Target, large ribosomal subunit protein bL17 from Flavobacteriales incertae sedis: MRHKKKINHLGRKVGHRKNLIANMACSLITNKSNSINTTLSKAKELRKFIEPLFTISKNNNTHSHRILFSYLKSKFAIYHLFKNITPKIIERYGGYTRIIKIGSRLGDGAKTAIIELVV

Starting binder, a nanobody (VHH) numbered sequentially along its chain: EVQLVESGGGLVQPGGSLRLSCTTSTSNLEDYANGWYRQAPGKQRELVASIIGEGITTYADSMKGRFTISRDNARNTVFLEMNNLTTEDTAVYYCNAIDIRRNRPSGDYWGQGTQVTVSS

A model of the two together, with the target as the first chain:
């Protein structure tokens, strides 16, 4: 059986990275601490991804739900966003997250950080 | 108040391409989450593509690979490039903007739509 050659390397890496960031966003929304330990690079990327989504969630209508689902791909995360996150940030004007730099990992020296919800 | 005007619709043969444009009255497109929706006769309006922030995009699964959303902030214009069109893409296409600016009531704005017809 011939393996699928149609998946180009670049397009697959872009799709994989986007899915990773979206999964991290869902984890940030749903986990108990509203906090994620990751690399500094991923934390910065996650912040750019999720902060507009938090703002969109304040406009609680059918269209906002569709947009949020298209980015997050998880109804569970959407439920938690509107139930648990949006009420806490309704009067905040951006800056919903913060990044705390931890330092370098022993194995590969990657810079690590915590990104967490500011409440 | 944001005004949105779609253009670029029309009649195209299957396999063809169209580029839709949405000119906005806003001075900065990054203040908005921009999207394209479509509605075929007798069907509900569905999301086609969305773009937010510095160019973070998403697409409905059925449009992935054929459609591309982009923005030109200097021209206050949002685009939808549609390739390899089929009769199933026949619909009215709507431009949308959601206000994501801080310190403001959120707004949800729509254009009047542009007809795309894919037919022999």
């Amino acid at each position: 059986m011939r393996h699928k050659k149609k998946i180009n390397h670049l397009g697959r890496k872009v799709g994989h990275r986007k899915n990773l960031i979206a999964n991290m966003a869902c984890s940030l929304i749903t986990n108990k601490s509203n906090s994620i330990n990751t690399t500094l690079s991923k934390a910065k990327e996650l912040r750019k991804f999720i902060e507009p989504l938090f703002t969109i969630s304040k406009n609680n209508n059918t269209h906002s739900h569709r947009i949020l689902f298209s980015y997050l791909k998880s109804k569970f995360a959407i439920y938690h966003l509107f139930k648990n996150i949006t009420p806490k940030i309704i009067e905040r004007y951006g800056g919903y997250t913060r990044i705390i730099k931890i330092g370098s990992r022993l194995g590969d020296g990657a810079k690590t950080a915590i990104i967490e919800l500011v409440v | 108040e944001v005004q949105l005007v779609e253009s670029g619709g029309g009649l195209v043969q299957p396999g063809g391409s169209l580029r839709l444009s949405c000119t906005t009255s806003t001075s900065n497109l990054e203040d908005y989450a921009n999207g394209w929706y479509r509605q075929a006769p007798g069907k509900q309006r569905e999301l086609v593509a969305s773009i937010i922030g510095e160019g973070i995009t998403t697409y409905a699964d059925s449009m992935k690979g054929r459609f591309t959303i982009s923005r030109d902030n200097a021209r206050n214009t949002v685009f939808l490039e549609m390739n390899n069109l089929t009769t199933e893409d026949t619909a009215v296409y709507y431009c949308n903007a959601i206000d994501i600016r801080r310190n403001r009531p959120s707004g949800d704005y729509w254009g009047q739509g542009t007809q795309v017809t894919v037919s022999s």

The site is mostly helical. It includes the target's F49, P52, I56, H63 and Y71, along with charged residues such as K48 and K58 and loop residues N59, E91 and Y93. The nanobody meets it with its CDR loops and part of its framework. All structures and binding outcomes here are computed, not measured. Each variant is compared with the template, the best design up to that point.

## Variant 1: D108N

The binder's D108, in CDR3, only grazes the target's N61 and H63. Does removing its charge matter?

Prediction: Binding is essentially unchanged, and the template stays. N108 brushes the target's H63, so the charge seems to contribute little.

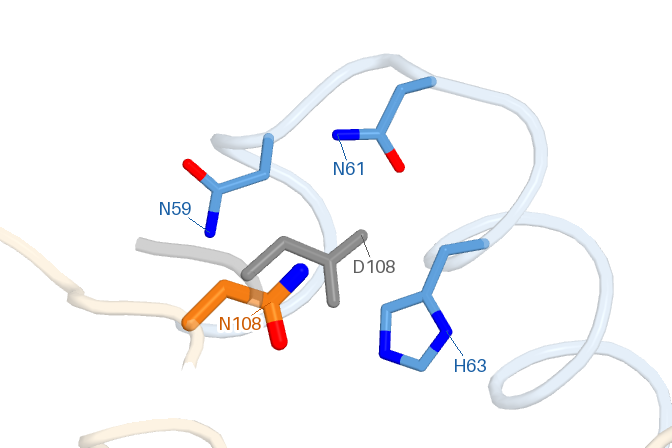
D108N near the target's N59, N61 and H63, with the old side chain gray, the new one orange and target residues blue. The close-ups each come from a single predicted structure, whose polar contacts are dashed; some don't hold up in repeat predictions, and the text doesn't count them.

## Variant 2: D108S

What if the same aspartate becomes a smaller serine?

Prediction: There is no clear change, and the template stands. S108 grazes the target's N59. The binder's Y37 and N96 lose their hydrogen bonds to the target's H63, apparently at little cost.

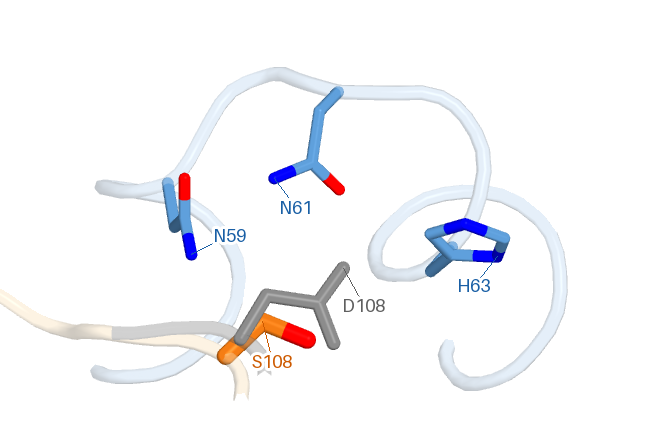
D108S beside the target's N59, N61 and H63.

## Variant 3: R102D + G107R

In CDR3, R102 forms a salt bridge with the target's E51 and lies against its Y93 and G94, while G107 has no stable contact. What follows from reversing one charge and adding another?

Prediction: Binding is weaker, with no reliable pose, and the pair is dropped. Aspartate may be repelled by the target's E51, or arginine may crowd the loop; the effects cannot be separated.

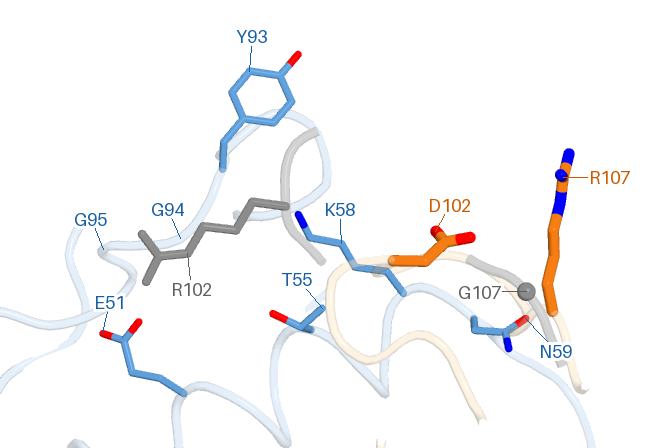
R102D + G107R laid onto the template's pose, near the target's E51, K58, N59 and Y93.

## Variant 4: E54G + D108E

E54, in CDR2, makes a salt bridge with the target's K48, and D108 skims its N61 and H63. How does the binder fare with one acid removed and the other lengthened?

Prediction: Binding stays about level, so the template remains. G54 has no lasting contact, E108 hydrogen-bonds to the target's N61, and the binder's Y37 and N96 again lose their bonds to H63. The salt bridge may be dispensable, or its loss offset.

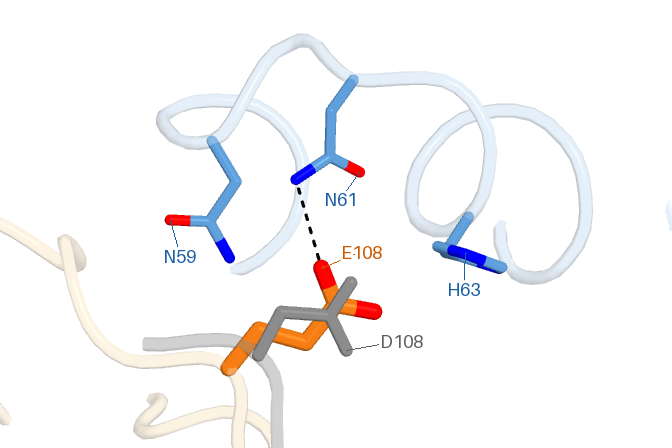
D108E with the target's N59, N61 and H63.

## Variant 5: S50I

S50, in CDR2, packs against the target's Y71 and hydrogen-bonds to it, including through the backbone. Does a hydrophobic side chain suit this spot?

Prediction: The substitution weakens binding and is discarded. No dependable pose emerges, but isoleucine lacks serine's hydroxyl and is probably too bulky so close to the tyrosine.

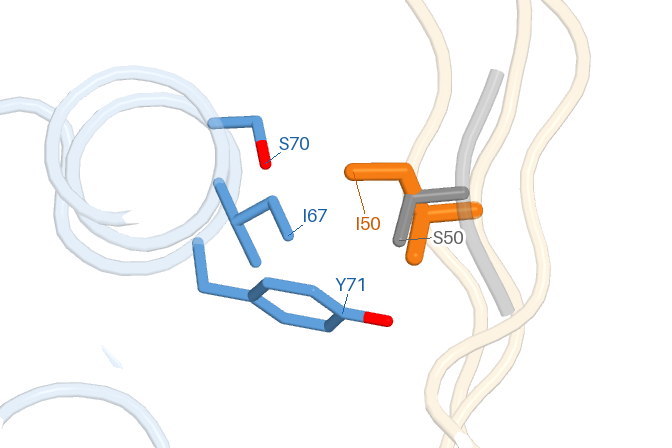
S50I beside the target's I67, S70 and Y71.

## Variant 6: S106P

S106, in CDR3, hydrogen-bonds to the target's N59. What does proline do here?

Prediction: This is a gain, and it becomes the template. P106 rests against the target's T55, K58 and N59, though the binder's N96 stops packing on H63. The ring probably offers more contact surface while stiffening the loop.

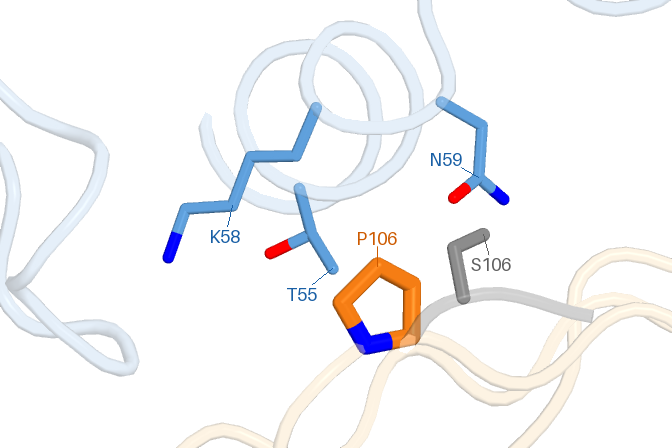
S106P with the target's T55, K58 and N59.

## Variant 7: E54L + I56V + N96Q + I98M

In CDR2, E54 pairs with the target's K48, and the binder's I56 packs against F49 and Y71. In CDR3, N96 hydrogen-bonds to the target's H63, and I98 contacts its I56 and H63. What happens when all four change?

Prediction: Binding is much weaker, no pose is convincing, and the set is dropped. Disturbing two contact patches together may be too much, but no single substitution can be blamed.

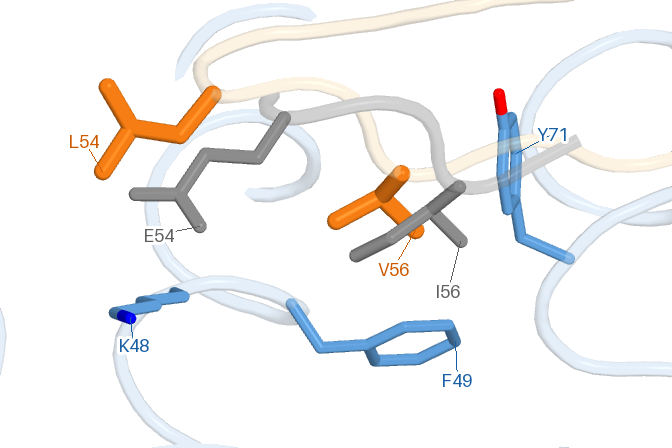
I56V and E54L near the target's K48, F49 and Y71.

## Variant 8: I56F

The binder's I56 sits against the target's F49 and Y71. How does an aromatic ring compare?

Prediction: Binding strengthens, and F56 is carried forward. It packs against the target's E45, K48 and F49 and makes a backbone hydrogen bond to Y71, while the binder's E54 now also packs against K48. The broad ring likely covers both F49 and the nonpolar stems of the charged residues.

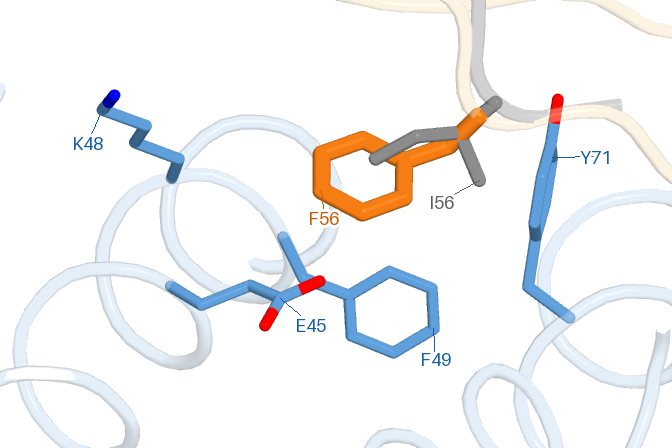
I56F among the target's E45, K48, F49 and Y71.

## Variant 9: R104K

R104, in CDR3, lightly touches the target's Y93. Does the kind of positive side chain matter?

Prediction: The swap makes little difference and is not kept. K104 finds no steady partner, and the binder's I98 loses its packing on the target's I56. There was probably little for position 104 to lose.

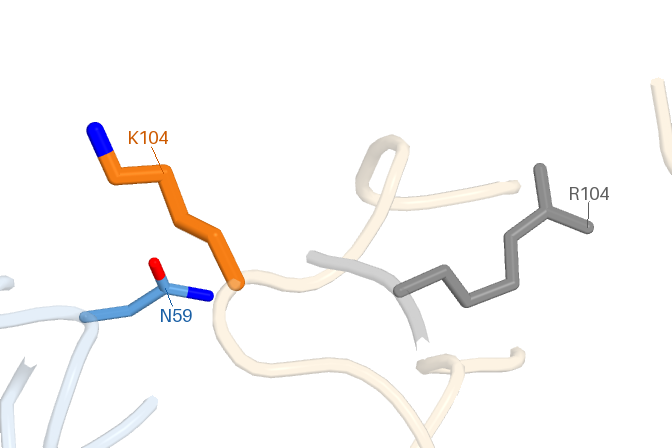
R104K near the target's N59, with the old binder laid onto the new pose.

## Variant 10: E54G + P105Y

E54 packs and forms a salt bridge with the target's K48, while P105, in CDR3, lies against its Y93. What comes of shrinking one and enlarging the other?

Prediction: Binding is stronger, and both substitutions enter the template. Y105 packs against the target's K58 and I90. G54 has no stable contact, and the binder's F56 loses its backbone bond to Y71. The tyrosine's new packing is a plausible cause, though it is not tested alone.

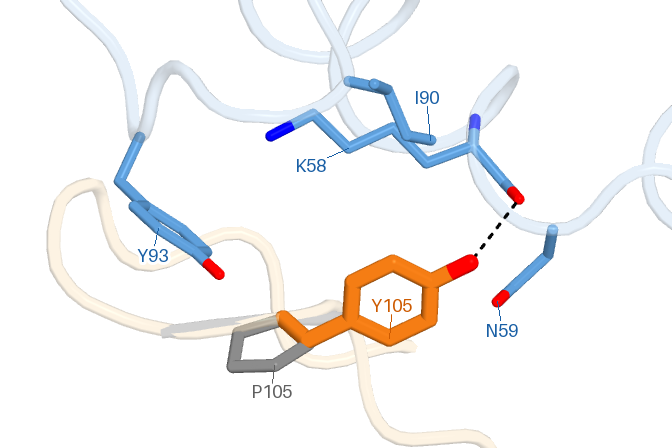
P105Y with the target's K58, N59, I90 and Y93.

## Variant 11: I52T + F56D + T58P + I98P

In CDR2, I52 packs against the target's P52 and Y71, with a backbone bond to the latter. F56 covers the target's E45, K48 and F49, and T58 hydrogen-bonds to S70 and contacts Y71. I98, in CDR3, grazes the target's I56, N59 and I67. How do two polar residues and two prolines fare?

Prediction: The loss is large, no credible pose remains, and the template is retained. Likely contributors are the removal of hydrophobic surface and the prolines, which cannot donate hydrogen bonds.

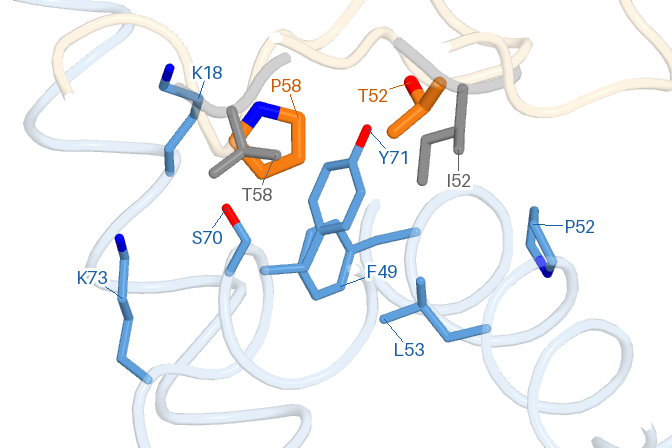
T58P and I52T laid onto the template's pose, near the target's F49, P52, S70 and Y71.

## Variant 12: I52Y + I98T + R102I + N103L

I52 lies against the target's P52 and Y71, and I98 skims its I56, N59 and I67. Further along CDR3, R102 packs against the target's G94 and shares a backbone hydrogen bond with it, while N103 brushes Y93. What does this combination do?

Prediction: Binding weakens sharply, with no trustworthy pose, and the variant is set aside. Tyrosine may be too large at position 52, but the other three substitutions could also be responsible.

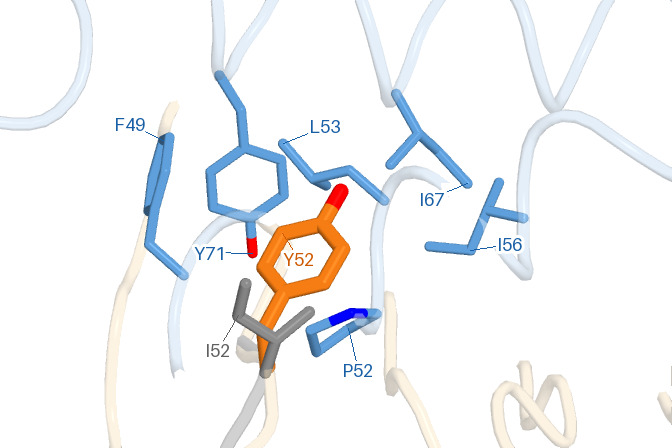
I52Y laid onto the template's pose, near the target's F49, P52, I56 and Y71.

## Variant 13: A33I + R104K + G107P + D108S

A33, in CDR1, just reaches the target's I56, and R104 grazes its Y93. G107 and D108 have no steady contacts. What is the effect of changing these lightly engaged positions?

Prediction: The result is a gain, and all four are kept. I33 packs against the target's P52 and I56, and K104 lies against I90 and forms a salt bridge with E91. P107 has no stable partner, and S108 brushes H63. The binder's F56 now reaches the target's I21, while its I52 leaves P52. R104K and D108S were each neutral on earlier templates, so I33's packing or P107's rigidity may matter more, though neither is isolated.

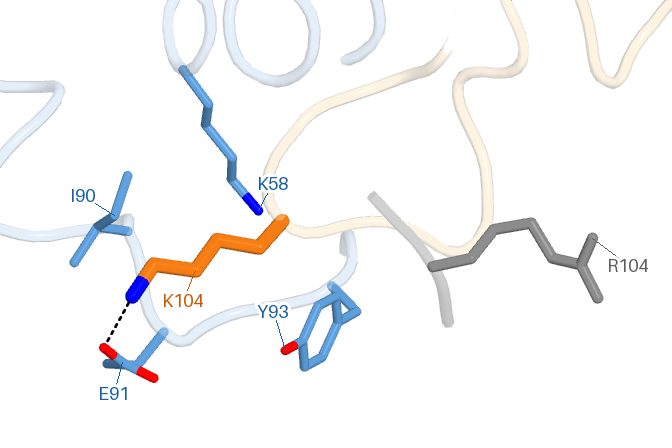
R104K with the target's K58, I90, E91 and Y93, the old binder laid onto the new pose.

## Variant 14: T58Y

The binder's T58 hydrogen-bonds to the backbone of the target's S70 and packs against S70 and Y71. Is a hydroxyl on a ring equivalent?

Prediction: Binding is weaker, so T58 stays. Y58 keeps the packing but loses the hydrogen bond, which suggests that the hydroxyl must sit on a short side chain.

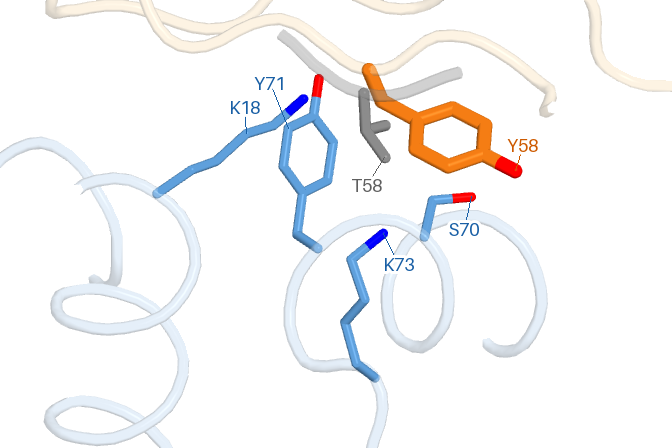
T58Y beside the target's K18, S70, Y71 and K73.

## Variant 15: F56R

The binder's F56 nestles among the target's I21, E45, K48 and F49. With both an acid and a base nearby, how does arginine do?

Prediction: This is a large loss, with no reliable pose, and F56 stays. The patch probably favors a nonpolar ring, and the target's K48 may repel a positive charge.

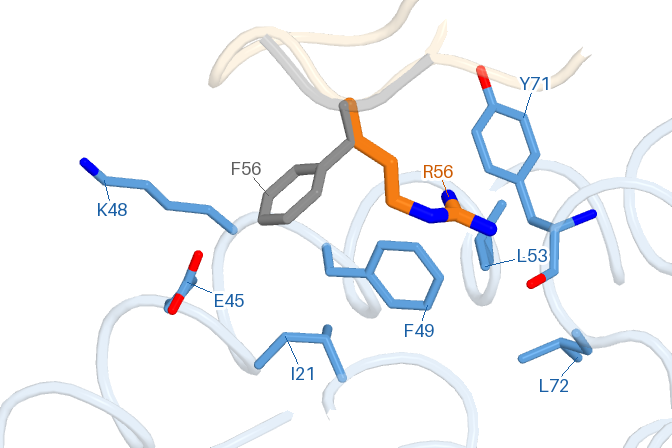
F56R laid onto the template's pose, among the target's I21, E45, K48 and F49.

## Variant 16: R101S + K104R

In CDR3, R101 grazes the target's Y93, while K104 packs against its I90 and pairs with E91. What if one shrinks and the other returns to arginine?

Prediction: Binding holds about even, and the template is unchanged. S101 makes no lasting contact, and R104 reproduces both of lysine's interactions, so either base seems to serve.

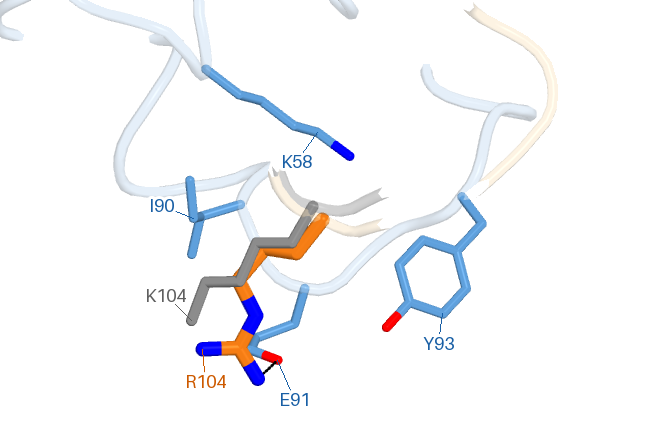
K104R with the target's K58, I90, E91 and Y93.

## What the target favors

The best design is variant 13, predicted with a confident interface to bind far more strongly than the start. It carries A33I + E54G + I56F + R104K + P105Y + S106P + G107P + D108S.

Final sequence: EVQLVESGGGLVQPGGSLRLSCTTSTSNLEDYINGWYRQAPGKQRELVASIIGGGFTTYADSMKGRFTISRDNARNTVFLEMNNLTTEDTAVYYCNAIDIRRNKYPPSYWGQGTQVTVSS

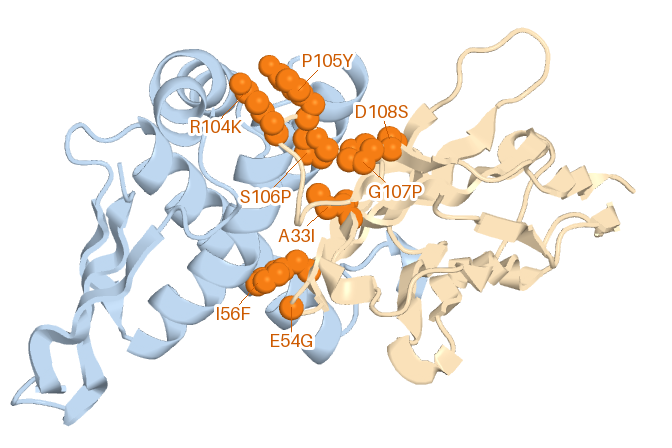
The final complex, with the target pale blue, the binder pale orange and side chains that differ from the start as orange spheres.

The predictions favor a CDR2 fitted closely around the target's Y71: small, polar S50 and T58, hydrophobic I52, and an aromatic ring at binder position 56 over the target's I21, E45, K48 and F49. The binder's I33, I98 and I100 cover the target's P52, T55 and I56 between them, while framework residues Y37 and W110 meet its H63.

In CDR3, the predictions favor proline at 106, by the target's T55 and N59, and accept either lysine or arginine at 104, facing E91. Y105 arrives with a predicted gain, though its packing is not among the final model's main contacts. Binder positions 54, 101 and 108 appear tolerant.

The substitutions to avoid, by these predictions, are bulky residues at binder positions 50 and 58, a charge at 56, and changes to several established contacts at once.